User: The target is a bacterial DNA polymerase beta domain protein region.

Target sequence: MLDLSPTEQAEIREILARILPEKTEAWVFGSRATSRARRFSDLDLLIRADAPLSFGMLAELEEAFSESDLPFRVDVVDAHRISDEFRAHITAELQHFPVNAGGR

Starting binder: RENETAFERLLRRVAEGAGSDSAEARRLRRRLYEVLRKQLENAVSAGLLDEFERWLEEQRRRVRRLIGGSDPRVEAVFDRIEREIAEARRRLQ

The two are predicted to dock like this:
């Protein structure tokens, strides 16, 4: 169960779709994936595209989320660039987040 | 401006504030530092400090082009991140 309103999910989806490649997958982890979030708790997103995200793309996501109407910070983690230990740590709590509802 | 990304807009706004110590110029420089610091954290985690430093210098050059020169307060943002890169390298030795 994602601790995100429908309006928040739509805004997150729009930002991800605008910046990330077409075949990108996303998951929520951390407090908002485990029902432990406070109102302003960060949102932790795990992103997997065809290739590792560039620093430019990560900076674009960071600033786009900062400019958004979201009441919390969004922390983006690239699935291609995490350690096996970190991946194992978060795997059980991952909750899929649909990026492109229309499939494109 | 069309096709300008959010981060490109941040760099342009920081450049427009060059020479100013207004509250807005300070806020934008602080925001730039926060974004760059986050990318440093990503670089440490991924073992990509050399790549990050090259990317960081590219951003410094972009801002200098937007200003048409340099601004000490903007340079201080990049200089602070460079010092943090150096600290991170020392910890990894």
């Amino acid at each position: 169960m994602l601790d995100l309103s429908p309006t928040e999910q739509a805004e997150i989806r729009e930002i991800l779709a605008r910046i990330l490649p077409e075949k990108t997958e996303a998951w929520v982890f951390g407090s908002r994936a485990t029902s432990r979030a406070r109102r302003f708790s960060d949102l932790d997103l795990l992103i997997r595209a065809d290739a590792p995200l560039s620093f430019g793309m990560l900076a674009e996501l960071e600033e786009a989320f900062s400019e958004s109407d979201l009441p919390f910070r969004v922390d983006v983690v690239d699935a291609h660039r995490i350690s096996d230990e970190f991946r194992a740590h978060i795997t059980a709590e991952l909750q899929h987040f649909p990026v492109n509802a229309g499939g494109r | 401006r069309e096709n300008e990304t959010a981060f490109e807009r941040l760099l342009r706004r920081v450049a427009e504030g060059a020479g100013s110590d207004s509250a807005e110029a300070r806020r934008l420089r602080r925001r730039l530092y926060e974004v760059l610091r986050k990318q440093l954290e990503n670089a440490v985690s991924a073992g990509l400090l050399d790549e990050f430093e090259r990317w960081l210098e590219e951003q410094r050059r972009r801002v200098r082009r937007l200003i048409g020169g340099s601004d000490p307060r903007v340079e201080a943002v990049f200089d602070r991140i460079e010092r943090e890169i150096a600290e991170a390298r020392r910890r990894l030795q």

All structures and binding outcomes here are predicted by computer rather than measured.

The first variant is L10Y/Q39D. Binder L10, in helix 1, rests against target E63, and binder Q39, in helix 2, against target L58 and A59. In which direction do these mutations push binding?

Model: Sharply downward, by prediction, so the starting binder remains the parent sequence. The variant cannot be placed reliably on the target. A bulkier ring at 10 or a charge beside nonpolar target residues could be responsible.

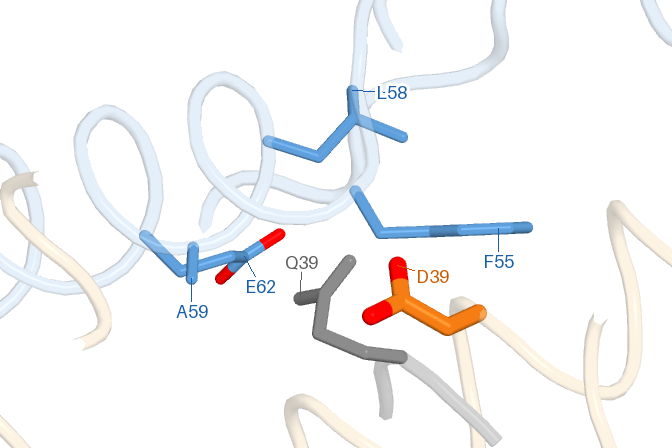
Q39D near target F55, L58, A59 and E62, with the old side chain gray, the new one orange and target residues blue. These views use one predicted model apiece and draw its polar contacts as dashes; only those that persist from model to model count as bonds in the text.

User: In R9F/A43S, binder R9 starts with a salt bridge to target E67, and A43 touches target F55. True or false: this variant binds less tightly than the parent sequence.

Model: True, it is predicted to bind far less tightly and is dropped. No dependable bound arrangement emerges. Losing the charge pair and putting a hydroxyl against an aromatic ring are both plausible costs.

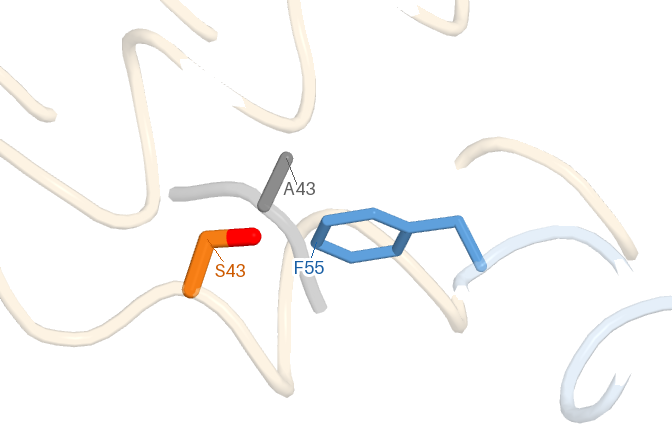
A43S beside target F55.

User: A6G/E51A changes binder A6, which contacts target E63 and A64, and helix 3's E51, which contacts target F55. Is it better, worse or a tie?

Model: Worse, by a large predicted margin. Binder G6 makes a backbone hydrogen bond to target E60, while A51 only grazes target F55. Both mutations remove contact surface, and glycine may also loosen helix 1.

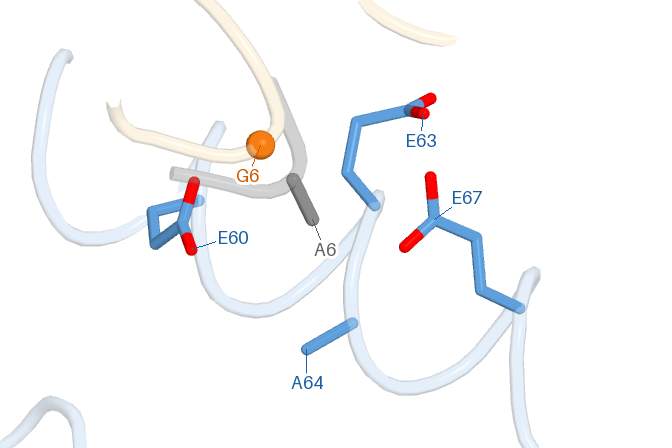
A6G with target E60, E63, A64 and E67.

User: Binder F7, in helix 1, lies against target A59. Is the F7Y version a better binder than the parent sequence?

Model: Yes, it is predicted to be better, and it becomes the parent sequence. Y7 keeps target A59 and adds both packing and a backbone hydrogen bond with target E60, though binder V35 loses target E62. The extended aromatic side chain probably covers this target helix more fully.

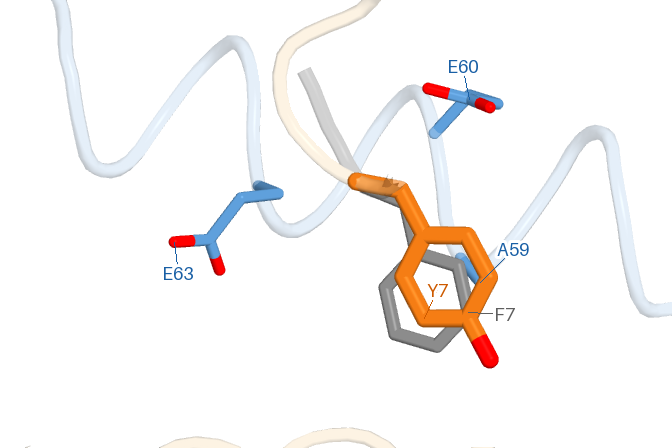
F7Y with target A59, E60 and E63.

User: Y7R replaces that tyrosine, seated on target A59 and E60. Which way does binding move?

Model: Steeply downward in the prediction, so Y7 stays. The new contacts are uncertain. Arginine might seem suited to the nearby target glutamates, but this spot apparently prefers a broad ring to a flexible, charged chain.

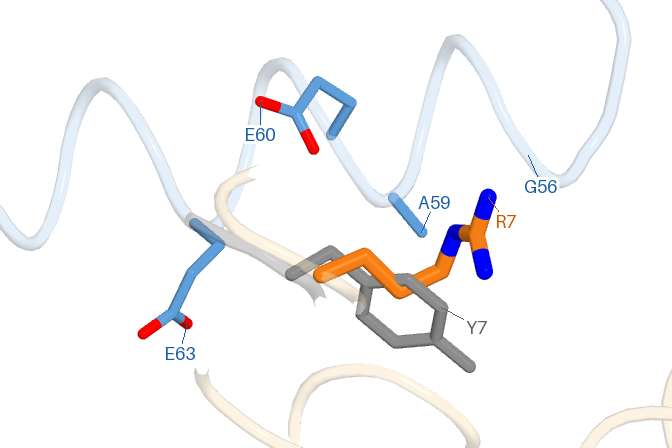
Y7R with target G56, A59, E60 and E63.

User: Binder W55, in helix 3, covers target F55, G56 and A59. True or false: W55V weakens binding.

Model: True, predicted binding is far weaker, with no trustworthy placement. Valine is probably too small to span the shallow surface that the target's glycine and alanine offer, so the tryptophan is retained.

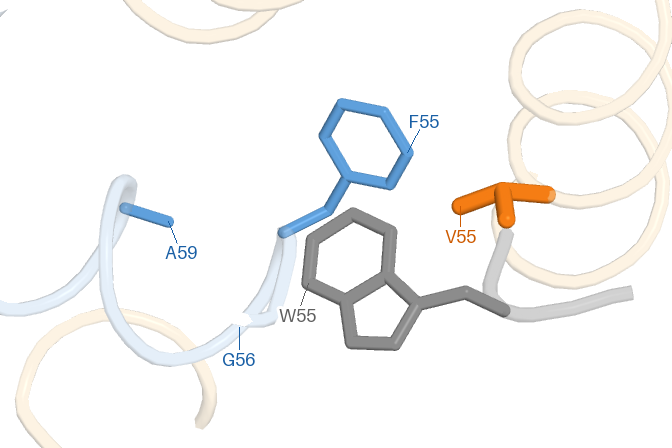
Binder W55V with target F55, G56 and A59.

User: E2P/Y7W changes binder E2, a loop residue with no lasting target contact, and Y7, which meets target A59 and E60. How would you tag it: better, worse or tie?

Model: Better, as modelled, and both mutations enter the parent sequence. W7 keeps the tyrosine's contacts, while P2 stays unengaged. Binder A6 gains a backbone hydrogen bond to target E60, binder V35 regains target E62, and binder E8 no longer sits near the like-charged target E60. The larger ring may seat the helix better, although proline's share cannot be separated.

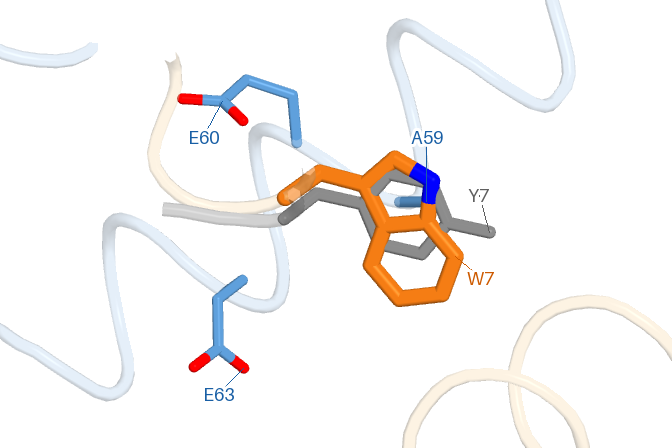
Y7W with target A59, E60 and E63.

User: Next is L10R/R31S. Binder L10 touches target E63, and helix 2's R31 forms salt bridges with target E62 and E63, plus hydrogen bonds to target S66 and the E62 backbone. Does this make a better binder?

Model: No, a far poorer one is predicted. R10 makes a salt bridge with target E63, but S31 holds no steady contact. Binder W7 trades target E60 for E63, and binder A6 and V35 lose target A64 and A59, respectively. The new charge pair seemingly cannot offset the disturbed packing and lost polar bonds.

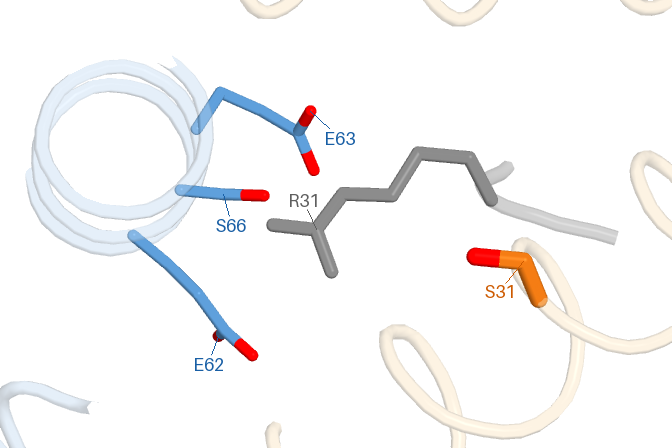
R31S with target E62, E63 and S66.

User: For T5N/F52Y, binder loop residue T5 touches and hydrogen-bonds to target E60, and helix 3's F52 meets target F55. Where does this push binding?

Model: Nowhere; predicted binding stays about level, and the parent sequence stands. N5 still touches target E60, but the hydrogen bonds to it from binder positions 5, 6 and 7 disappear. Y52 stays against target F55, suggesting that preserving the packing matters more than those bonds.

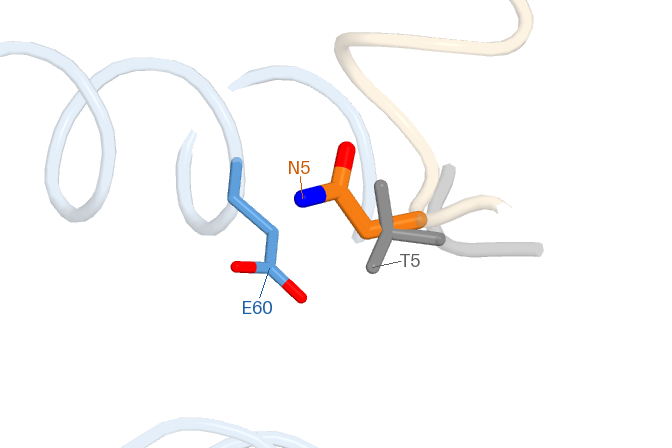
T5N beside target E60.

User: R31S/N42T removes binder R31's links to target E62, E63 and S66, and alters helix 2's N42, which leans on target L58. True or false: it binds less tightly.

Model: False; computed binding is roughly equal, and the variant is not adopted. S31 again lacks a stable partner, while T42 contacts target F55 and R81. Either the arginine is dispensable or threonine compensates for it. This also casts suspicion on L10R in the earlier pair.

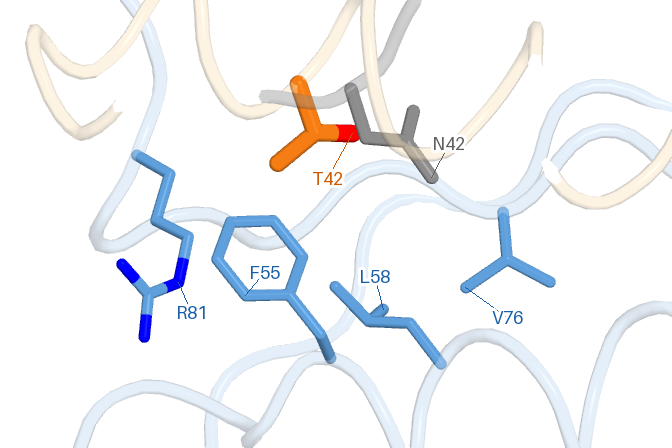
N42T with target F55, L58, V76 and R81.

User: In A6R/W55L, binder A6 starts against target E63 and A64, its backbone bonded to target E60, and binder W55 spans target F55, G56 and A59. Better, worse or tie?

Model: Worse, greatly so in the prediction, and without a reliable complex. Arginine may crowd the snug alanine site, and leucine, like valine, probably cannot replace tryptophan's broad face.

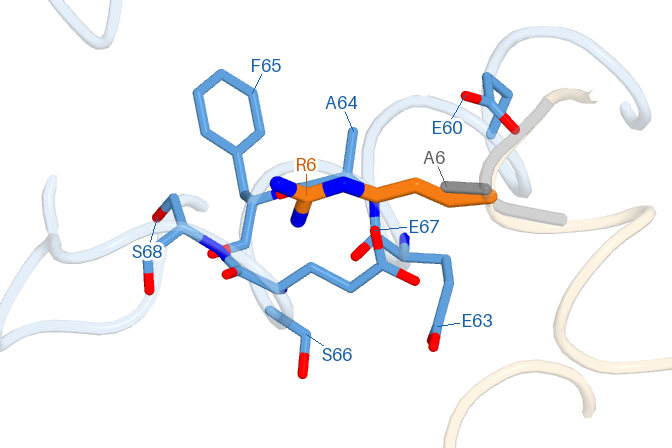
A6R overlaid on the earlier design's pose, with target E60, E63, A64, F65, S66, E67 and S68.

User: Binder A46, in helix 2, touches target R81. Is A46G an improvement?

Model: No, the two are predicted to be on par, so A46 stays. G46 hardly reaches target R81, which suggests that this methyl contact contributes little.

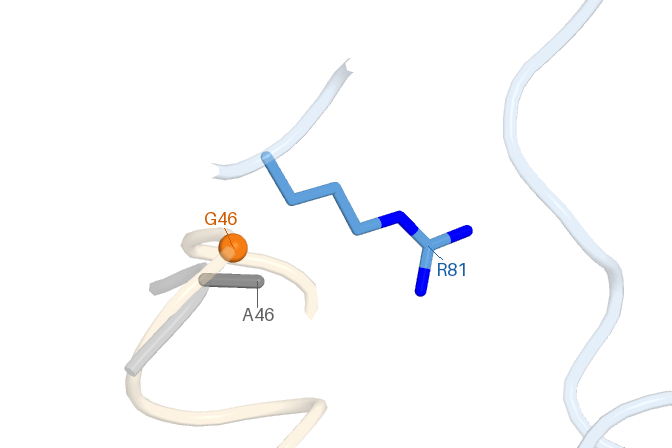
A46G beside target R81.

User: R31L/F52E replaces binder R31, partnered with target E62, E63 and S66, and binder F52, set against target F55. In which direction does binding go?

Model: Far downward, as computed, leaving no dependable contacts to inspect. A carboxylate probably suits the target's phenyl ring poorly, and leucine cannot pair with its glutamates. Either could explain the drop.

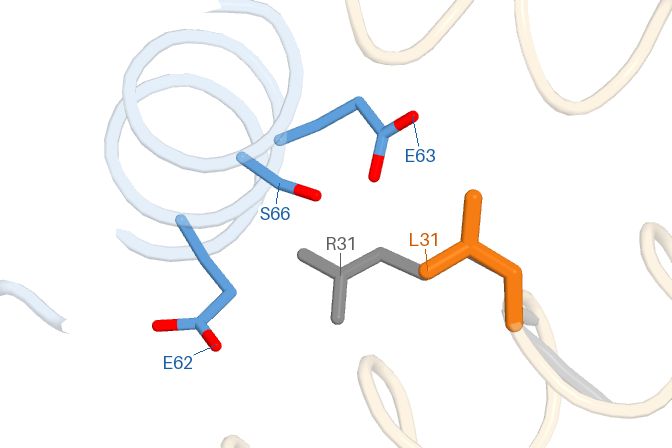
R31L overlaid on the earlier design's pose, with target E62, E63 and S66.

User: R31L/K38N removes those same arginine contacts along with helix 2's K38, which forms a salt bridge to target D75. True or false: binding is weaker than for the parent sequence.

Model: True, it is expected to be much weaker, and the variant finds no convincing position. Removing two positive charges that face acidic target residues is a likely cost, though neither mutation appears alone.

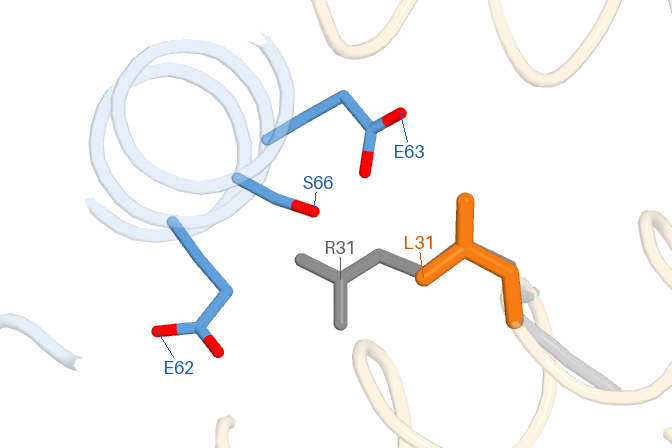
R31L placed on the earlier design's pose, near target E62, E63 and S66.

User: N42W/S45Q changes two helix 2 residues: binder N42 contacts target L58, and S45 just brushes target R81. Which tag fits: better, worse or tie?

Model: Worse, according to the prediction. W42 still meets target L58, and Q45 has no persistent contact. Tryptophan's bulk gains no new partner, but the contacts do not clearly explain the decline.

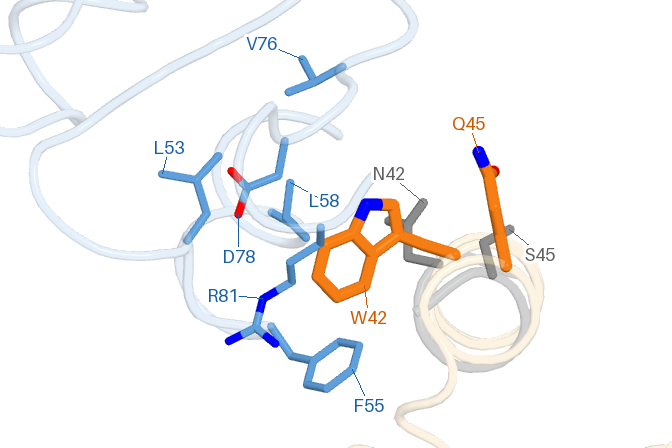
N42W/S45Q with target L53, F55, L58, V76, D78 and R81.

User: In N42T/L48S, binder N42 starts on target L58, and binder loop residue L48 on target F55 and R81. Is this a better binder than the parent sequence?

Model: Yes, it is modelled as better, and both mutations carry forward. T42 nestles against target F55 and R81, and S48 hydrogen-bonds to that arginine. Binder E51 gains a salt bridge to it too, and binder K38 bonds to the backbone of target V76, while binder Q39 loses target A59. Serine may make room for polar pairing as threonine takes over leucine's packing, but neither mutation can be credited alone.

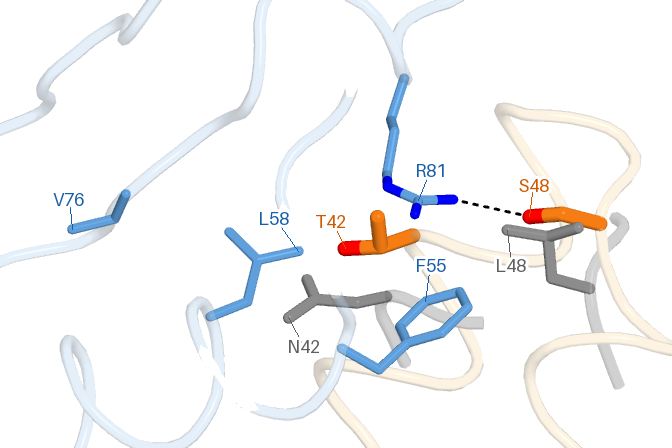
N42T/L48S with target F55, L58, V76 and R81.

User: N3E/T42L changes binder N3, a loop residue without a steady target partner, and T42, which contacts target F55 and R81. Which way does it push binding?

Model: Downward, by prediction, so neither is kept. E3 remains unengaged, and L42 only skims target L58 and V76. Binder Q39 regains target A59, but binder R31 and K38 lose their hydrogen bonds to the target backbone. Leucine probably fits less neatly here than compact threonine.

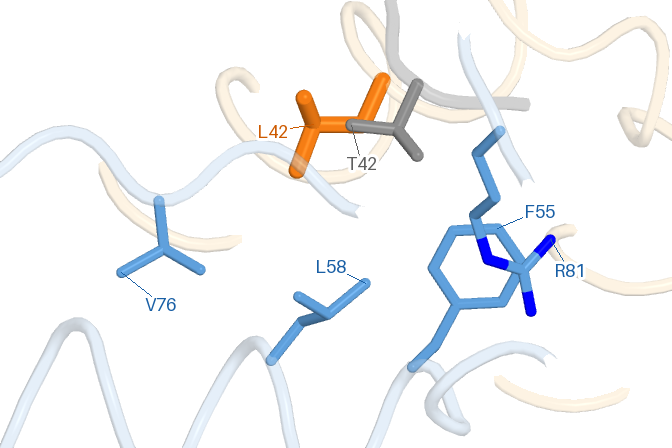
T42L with target F55, L58, V76 and R81.

User: Which design is best overall?

Model: The one carrying E2P/F7W/N42T/L48S. It is predicted to bind far better than the starting binder, with a confidently modelled interface.

Final sequence: RPNETAWERLLRRVAEGAGSDSAEARRLRRRLYEVLRKQLETAVSAGSLDEFERWLEEQRRRVRRLIGGSDPRVEAVFDRIEREIAEARRRLQ

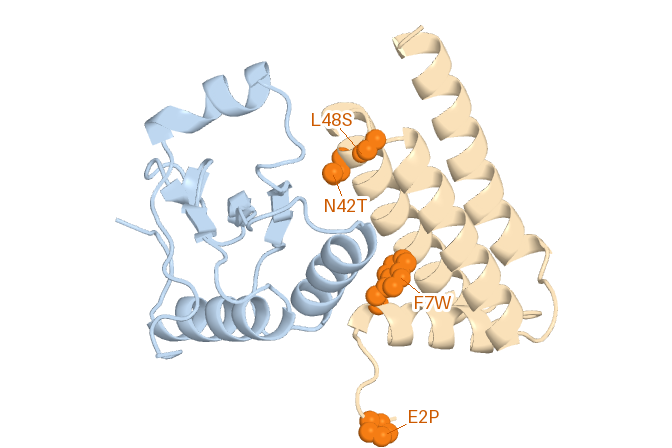
The whole final complex, with the target pale blue, the binder pale orange and side chains that differ from the start as orange spheres.

User: What does this target want from a binder?

Model: The predictions favor broad aromatic side chains against the target helix: binder W7 on target A59 and E60, and binder W55 across target F55, G56 and A59. Single mutations support the need for a large ring at both positions.

Paired mutations give less certain guidance. They favor small A6, nonpolar L10 and an aromatic residue at binder position 52, with compact T42 and polar S48 and E51 around target R81. Binder R9, R31 and K38 complement the target's acidic E67, E63, E62 and D75, although R31S is tolerated alongside N42T.

The predictions argue against shrinking binder W55 or putting arginine at 7. More tentatively, they discourage arginine at 6 or 10, bulky residues at 42, acids at 39 or 52 beside the target's nonpolar patch, and removing the positive charges at 31 and 38 together.